# Binding a helix and a strand of glutaredoxin with a nanobody

A protein surface rich in polar and charged side chains poses a chemical problem: water already satisfies these groups, so a binder must compensate for the water it displaces. Our target, a glutaredoxin from Chytridiomycetes, offers such a surface across a helix and a neighbouring strand. We compare a series of nanobody designs, each made by mutating the best so far, called the template. All structures and binding effects described here come from a structure prediction model, not from experiments.

Target sequence: MAPRVTLYYSSVSGALMVKKKTSRLQDIFAGRKVEYDLVDVAADEQAKDYMQSKSGKNTLPQVFVDGEYKGGPDEIEEANEDGAVQEFLGLV

Starting nanobody: DVQLVESGGGLVQPGGSLRLSCAASGFTLSIAQMGWFRQAPGKEREFIGAIRVFDDKTYYAVSEKGRFTISRDNSKNTLYLQMNSLRPEDTAVYYCAANRRVVTFDDPERIKYWGQGTLVTVSS

Residues are numbered sequentially along each chain, without an antibody numbering scheme.

Two binding loops form the starting interface. In CDR2, Arg52 and Lys57 make salt bridges to Asp27 of the target helix, Asp55 hydrogen-bonds to target Ser23, and Phe54 lies against the helix and target Tyr9. In CDR3, residues 101 to 104 run along target Glu35, Tyr36 and Asp37, while Arg110 pairs with Glu35.

## Polar contacts and the flanks of CDR3

Design 1 carries p.Asp55Ser/p.Thr104Ser/p.Arg110Tyr. In the starting nanobody, Asp55 bonds to target Ser23, while target Glu35 takes a backbone hydrogen bond from Thr104 and a salt bridge from Arg110. The design ranks far lower, and no reliable complex emerges. Losing the charges at 55 and 110 may weaken both loops' hold, although the mutations cannot be judged separately.

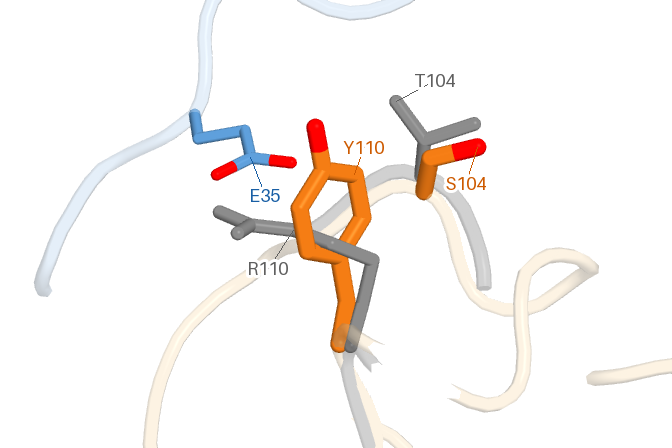
Binder p.Thr104Ser/p.Arg110Tyr near target Glu35, overlaid on the template's pose, with old side chains gray, new ones orange and the target blue. Each close-up shows one of several predicted models, with close polar atoms joined by dashes; the discussion ignores those that don't recur across predictions.

Design 2 introduces p.Arg100Thr/p.Glu109Ser, replacing CDR3 residues that have no persistent contact with the target. It is predicted to bind better and becomes the template. Neither new residue engages the target steadily either, so the contacts do not explain the gain.

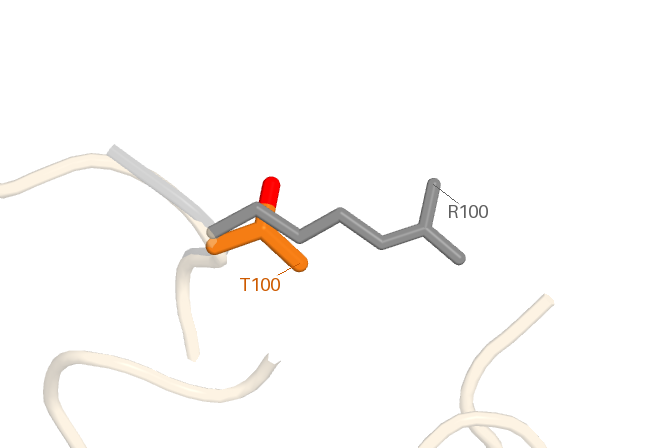
Binder p.Arg100Thr, with no target residue near enough to draw.

## CDR2 against the helix

In design 3, p.Arg52Gln/p.Val103Asn alters the arginine that rests on target Gln26 and pairs with Asp27, along with the valine that leans on target Glu35. The modelled interface deteriorates sharply, leaving the binder's position uncertain. Glutamine can donate hydrogen bonds but cannot form a salt bridge, a plausible cause alongside the added polarity at 103.

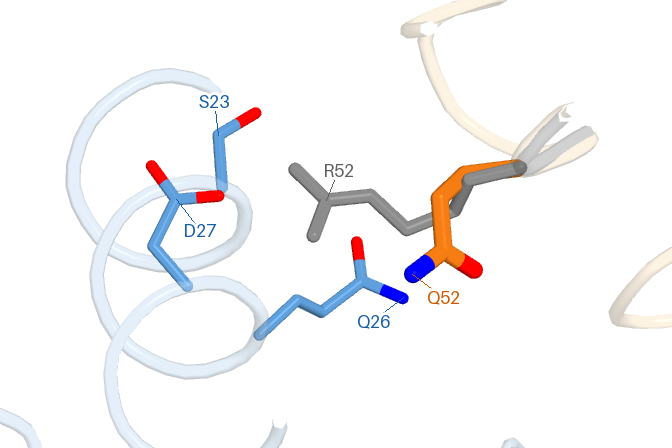
Binder p.Arg52Gln beside target Ser23, Gln26 and Asp27.

Design 4, p.Arg52Tyr/p.Phe54Leu, changes that arginine together with Phe54, whose ring nestles among target Tyr9, Lys19, Thr22, Ser23 and Gln26. It is far inferior by the score and has no trustworthy pose. Tyrosine lacks the positive charge, and leucine, though hydrophobic, may cover this patch less well than a flat ring.

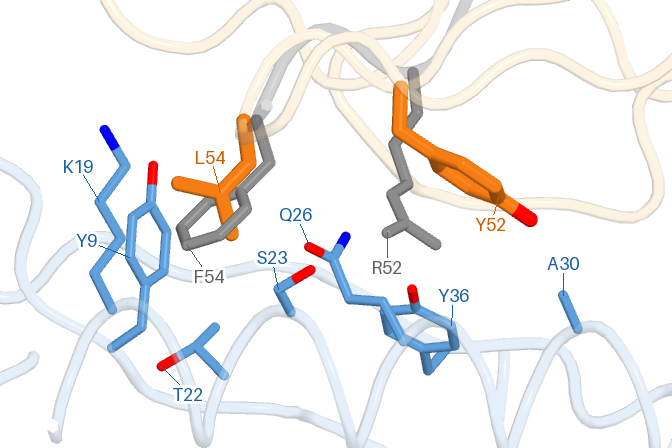
Binder p.Arg52Tyr/p.Phe54Leu among target Tyr9, Lys19, Thr22, Ser23 and Gln26.

Design 5 revisits the same helix contacts with p.Arg52Ser/p.Phe54Asp. These mutations are predicted to diminish binding greatly, and the model cannot settle on a placement. Serine is probably too short to reach target Asp27, while aspartate puts a strongly hydrated charge where a nonpolar ring lies in the template.

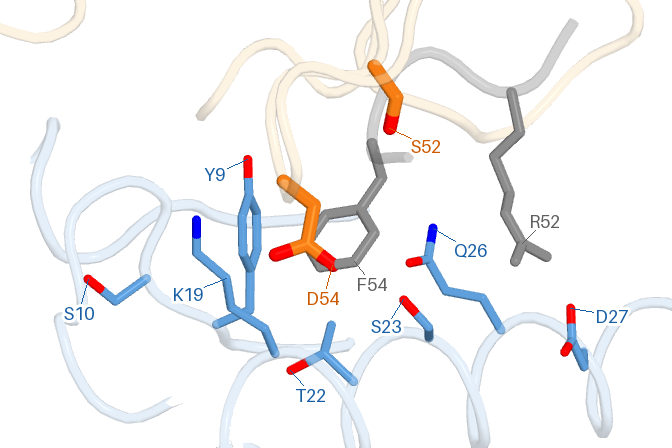
Binder p.Arg52Ser/p.Phe54Asp facing target Tyr9, Thr22, Ser23, Gln26 and Asp27.

## Binder position 101 at the strand

Design 6 combines p.Asp55Ile/p.Arg101Val. Asp55 is the partner of target Ser23. Arg101 lies across target Arg4, Tyr36 and Asp37 and forms salt bridges with Glu35 and Asp37, but its charge sits close to the like charge of Arg4. The design ranks far below the template, with no dependable contacts to inspect. Both mutations remove polar interactions, so this result alone could implicate either.

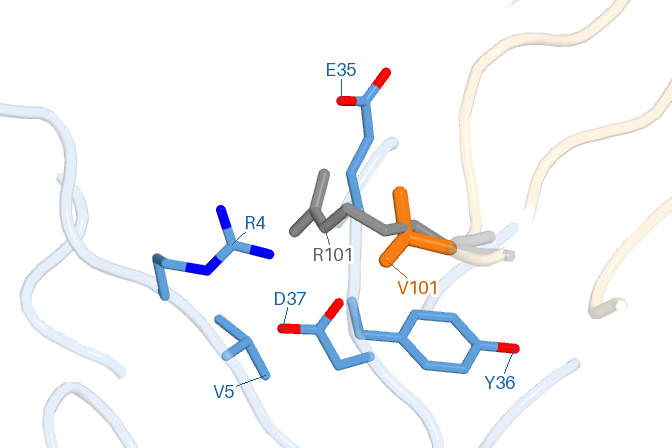
Binder p.Arg101Val overlaid on the template's pose, near target Arg4, Glu35, Tyr36 and Asp37.

Design 7, p.Leu29Ser/p.Arg101Val, makes the same replacement at the strand and changes a CDR1 leucine that has no lasting target contact. It is superior by the score, and both mutations enter the template. Val101 sits against target Pro3 and Asp37. Relief from repulsion by Arg4 may offset the lost salt bridges, though binder Ser29 could contribute indirectly. Since valine is tolerated here, p.Asp55Ile becomes the likelier cause of the drop in design 6.

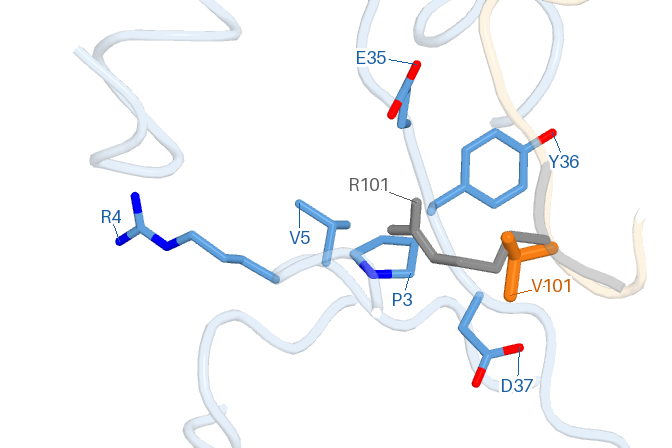
Binder p.Arg101Val beside target Pro3, Arg4, Glu35 and Asp37.

## Around target Ser23 and Asp27

Design 8 applies p.Arg52Gly/p.Lys57Arg/p.Arg110Asn to the binder's salt bridges: positions 52 and 57 pair with target Asp27, and 110 with Glu35. It is predicted to bind far worse, and its pose is unresolved. Keeping a positive charge at 57 apparently cannot make up for neutralizing the other positions, and glycine may also loosen CDR2.

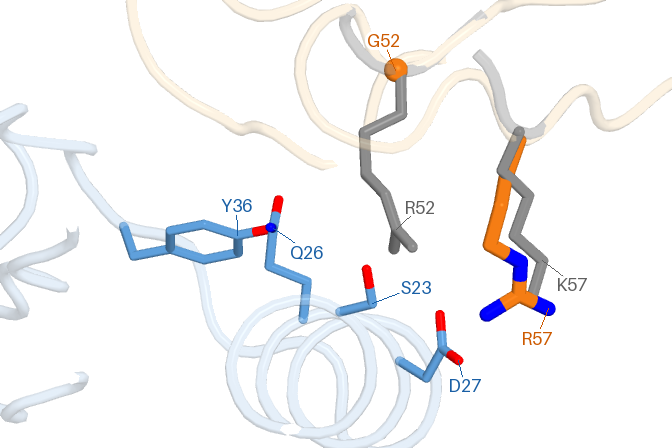
Binder p.Arg52Gly/p.Lys57Arg overlaid on the template's pose, near target Ser23, Gln26 and Asp27.

With p.Ala32Lys/p.Arg52Tyr, design 9 lengthens a CDR1 alanine that just grazes target Leu38 and replaces the arginine at target Gln26 and Asp27. It ranks much lower and yields no convincing complex. Tyr52 is shared with design 4, which points toward the missing salt bridge, while the effect of Lys32 remains unknown.

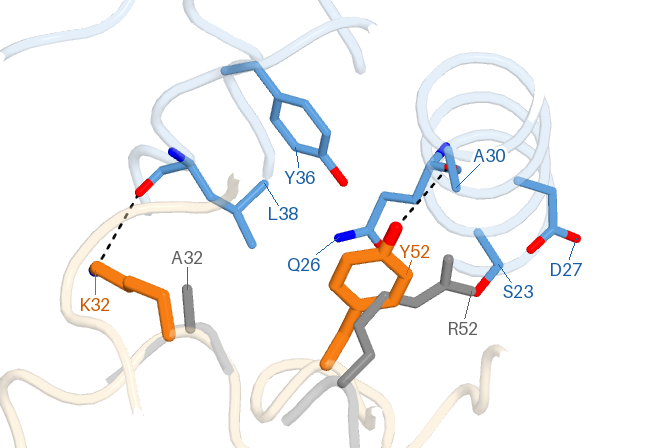
Binder p.Ala32Lys/p.Arg52Tyr with target Gln26, Asp27, Tyr36 and Leu38.

Design 10 carries p.Asp55Tyr/p.Val101Ala, affecting the hydrogen bond to target Ser23 and the contact with target Pro3 and Asp37. The modelled interface deteriorates severely, losing any well-defined arrangement. Tyrosine probably cannot reproduce the bond made by a compact carboxylate, and alanine offers the strand less surface.

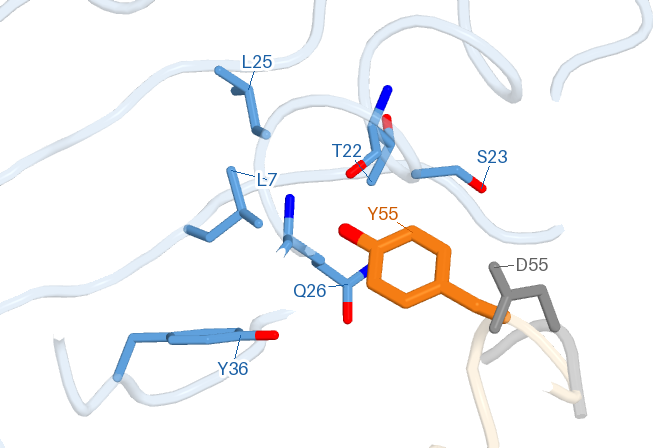
Binder p.Asp55Tyr overlaid on the template's pose, near target Thr22, Ser23 and Gln26.

Design 11 is p.Arg52Ser/p.Tyr59Asn/p.Arg110Ser. The arginines pair with target Asp27 and Glu35 respectively, while Tyr59 only brushes target Asp27 and Ala30. By the score this design is far inferior, and its docking is uncertain. As in design 8, removing positive charge opposite both acidic residues is a likely cause.

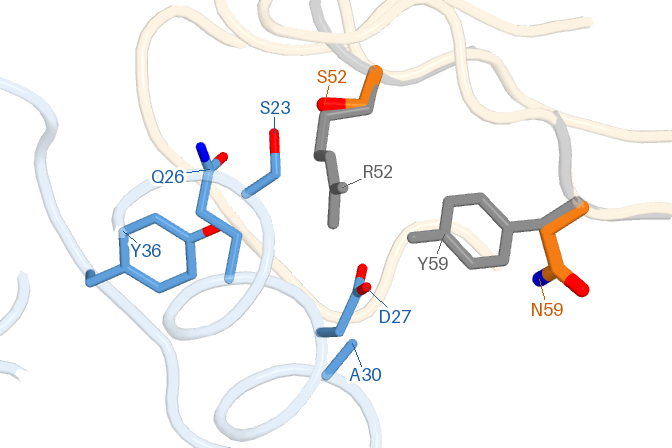
Binder p.Arg52Ser/p.Tyr59Asn overlaid on the template's pose, near target Gln26, Asp27 and Ala30.

Design 12, p.Arg52Thr/p.Lys57Arg, changes only the salt-bridge partners of target Asp27. Predicted binding is much worse, with no reliable geometry. Because the exchange at 57 preserves charge, suspicion falls mainly on the loss of Arg52, although Arg57 is not tested alone.

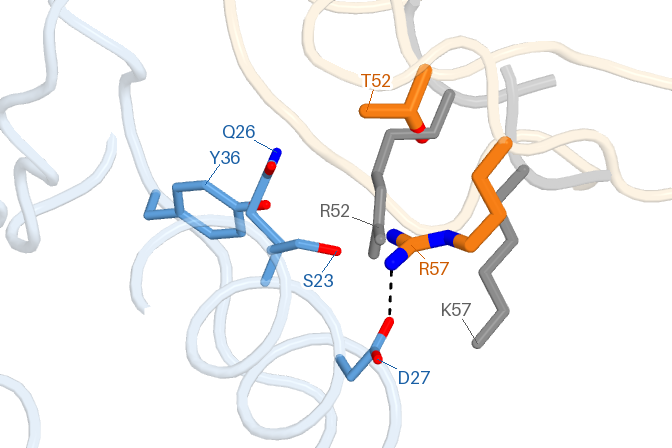
Binder p.Arg52Thr/p.Lys57Arg opposite target Ser23, Gln26 and Asp27.

In design 13, p.Arg52His/p.Asp55Leu replaces the partners of target Asp27 and Ser23, which lie a helical turn apart. The design ranks far lower, and the model cannot place it securely. Histidine is shorter than arginine and mostly uncharged at neutral pH, and a leucine side chain cannot hydrogen-bond, so both polar links are probably lost.

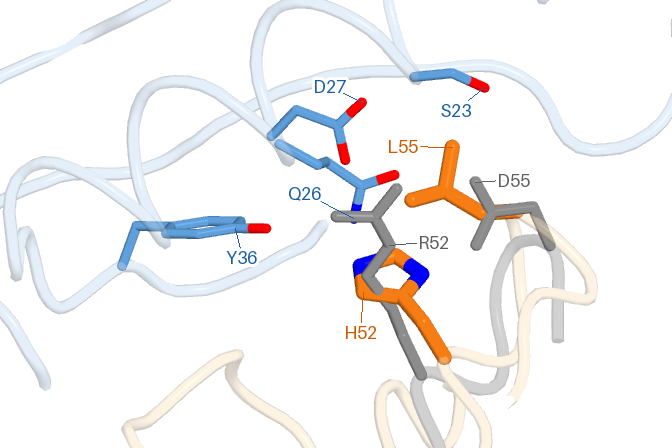
Binder p.Arg52His/p.Asp55Leu beside target Ser23, Gln26 and Asp27.

## Across the strand and the helix

Design 14 introduces p.Arg52Ser/p.Thr100Tyr/p.Val101Tyr. Arg52 pairs with target Asp27, Thr100 lightly touches target Asp37 in this template, and Val101 meets Pro3 and Asp37. The combination is predicted to diminish binding sharply and gives no credible pose. Every earlier design lacking Arg52 behaves this way, so the result says little about the tyrosines.

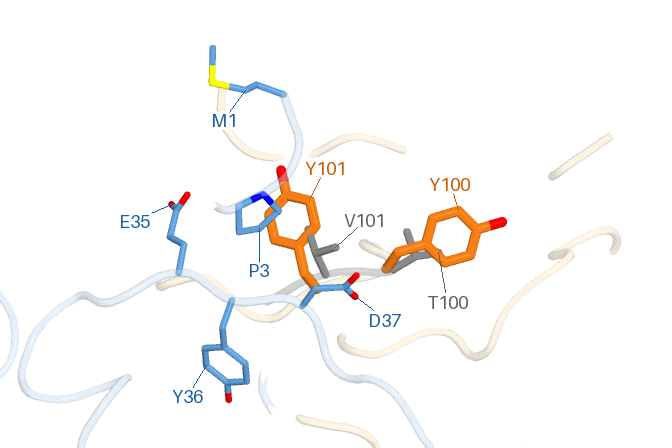
Binder p.Thr100Tyr/p.Val101Tyr overlaid on the template's pose, near target Met1, Pro3 and Asp37.

Design 15 carries p.Asp55Ala/p.Val102Leu/p.Thr104Ala. Asp55 bonds to target Ser23, Val102 rests on target Tyr36 and pairs with it backbone to backbone, and Thr104 makes a backbone hydrogen bond to target Glu35. It ranks far lower, with its orientation undetermined. Backbone bonds can survive side-chain changes, so the loss of Asp55 is again suspect, though a bulkier residue at 102 might also disturb the pairing.

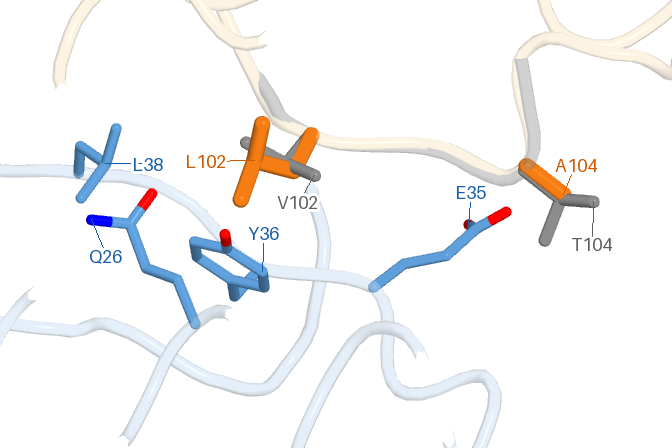
Binder p.Val102Leu/p.Thr104Ala overlaid on the template's pose, near target Glu35, Tyr36 and Leu38.

Design 16, p.Arg52Gln/p.Phe54His, changes the arginine at target Asp27 and the ring between target Tyr9 and the helix. It is greatly inferior by the score, and no clear binding mode appears. Histidine retains a ring, but a smaller and more polar one, which may add to the cost of losing the salt bridge.

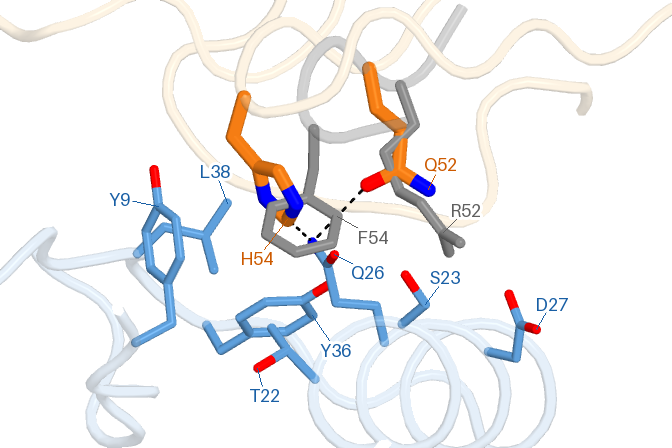
Binder p.Arg52Gln/p.Phe54His among target Tyr9, Thr22, Ser23, Gln26 and Asp27.

## The target's N-terminus and Leu38

Design 17 combines p.Ala32Lys/p.Val101Tyr/p.Thr104Ile. Ala32 scarcely reaches target Leu38, Val101 contacts target Pro3 and Asp37, and Thr104 has its backbone bond to target Glu35. Together the mutations are predicted to boost binding, and this design becomes the template.

Lys32 now lies against target Leu38, and Tyr101 covers target Ala2 as well as Pro3 and Asp37. Ile104 keeps the backbone bond and adds packing against target Lys33 and Glu35, whose charged tips sit on nonpolar stems. Broader contact plausibly explains the gain, though no single mutation can be credited. The presence of Lys32 and Tyr101 here also strengthens the case that designs 9 and 14 suffer from losing Arg52.

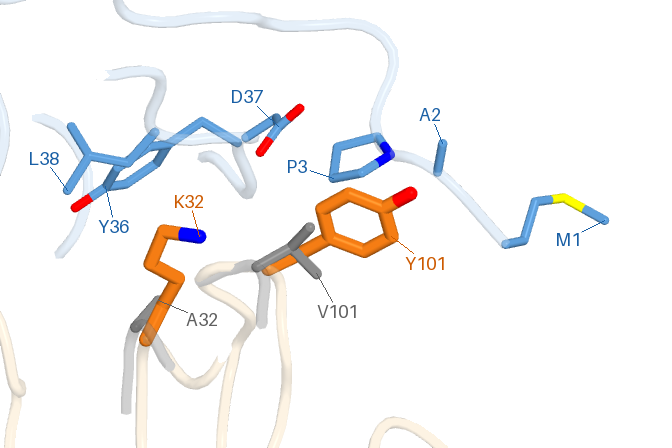
Binder p.Ala32Lys/p.Val101Tyr with target Ala2, Pro3, Asp37 and Leu38.

Design 18 applies p.Lys32Phe/p.Tyr101Met/p.Arg110Lys to the lysine on target Leu38, the tyrosine over target Ala2, Pro3 and Asp37, and the arginine paired with target Glu35. It is predicted to bind worse. Phe32 touches target Tyr9 and Leu38, and Lys110 lies against Glu35 with the salt bridge intact. However, Met101 retains only Pro3, and binder Phe54 loses a contact with Leu38 that it has in the template. These losses may outweigh the new packing.

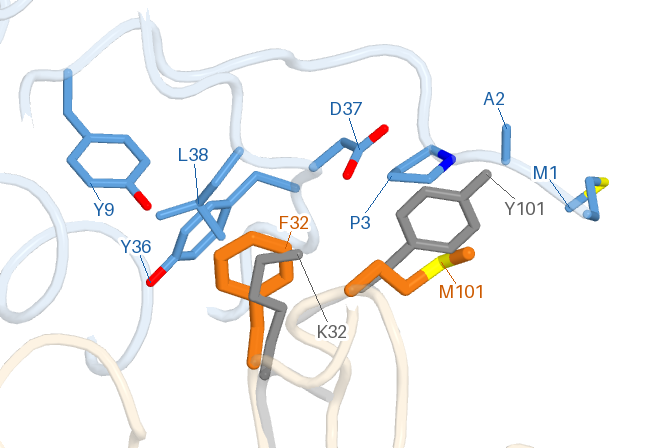
Binder p.Lys32Phe/p.Tyr101Met with target Ala2, Pro3, Tyr9, Asp37 and Leu38.

Design 19, p.Lys32Phe/p.Tyr101Trp/p.Val103Thr, changes the same lysine and tyrosine, plus the valine resting on target Glu35. It ranks lower than the template. Phe32 stays on target Leu38, while Trp101 meets target Met1 and Pro3 but gives up Ala2 and Asp37. Thr103 keeps its packing on Glu35 and adds a hydrogen bond, yet binder Ile104 loses both its backbone bond and its packing there, so the new bond may come at a neighbour's expense. Binder Phe54 again parts from Leu38, suggesting that a ring at 32 competes for that surface.

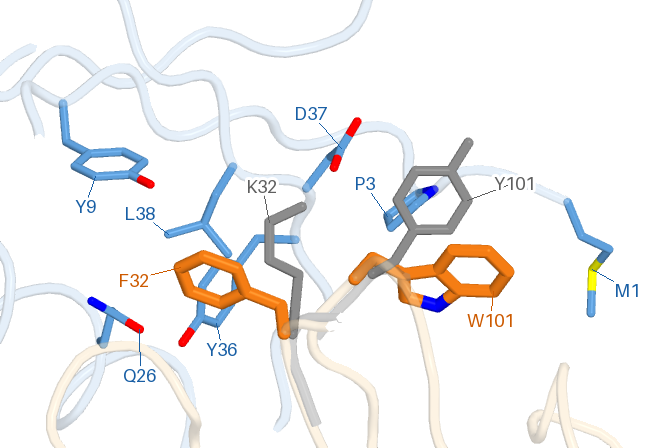
Binder p.Lys32Phe/p.Tyr101Trp with target Met1, Pro3, Asp37 and Leu38.

## The whole interface

Design 17 is the best of the series. It ranks far higher than the starting nanobody, and its interface is predicted with confidence. It accumulates p.Leu29Ser/p.Ala32Lys/p.Arg100Thr/p.Arg101Tyr/p.Thr104Ile/p.Glu109Ser.

Final sequence: DVQLVESGGGLVQPGGSLRLSCAASGFTSSIKQMGWFRQAPGKEREFIGAIRVFDDKTYYAVSEKGRFTISRDNSKNTLYLQMNSLRPEDTAVYYCAANTYVVIFDDPSRIKYWGQGTLVTVSS

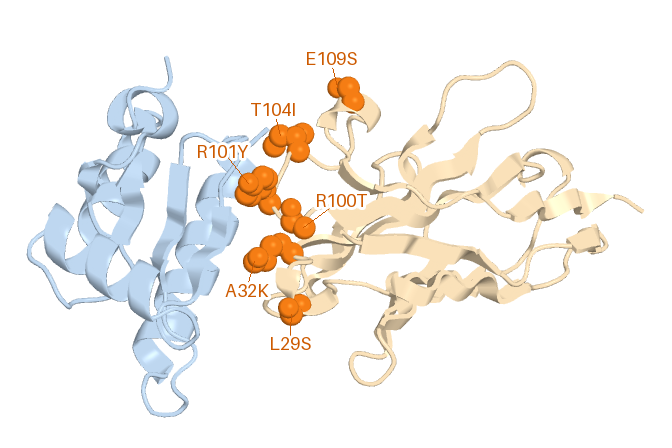
The final complex, with the target pale blue, the binder pale orange and side chains that differ from the start shown as orange spheres.

At the target helix, the predictions favor keeping the binder's CDR2 chemistry: Arg52 and Lys57 as long cations for Asp27, Asp55 as a compact hydrogen-bond acceptor for Ser23, and Phe54 as a nonpolar ring spanning the helix, Tyr9 and Leu38. Every design that alters one of these binder residues ranks far lower. The evidence is broadest for Arg52 and Asp55, although neither is mutated alone.

Along the strand and its adjoining loop, they favor backbone hydrogen bonds surrounded by packing. Binder Val102, Val103 and Ile104 provide branched nonpolar side chains, Arg110 supplies a positive charge for target Glu35, Tyr101 bridges the target's N-terminus and Asp37, and Lys32 lays a flexible chain on target Leu38. The small polar residues at binder positions 29, 100 and 109 accompany gains without forming substantial contacts.

The predictions argue against stripping charge from the partners of target Asp27 and Glu35, replacing binder Asp55 or Phe54, or combining phenylalanine at 32 with methionine or tryptophan at 101. They favor extra packing at the rim of the site when the existing contacts stay intact.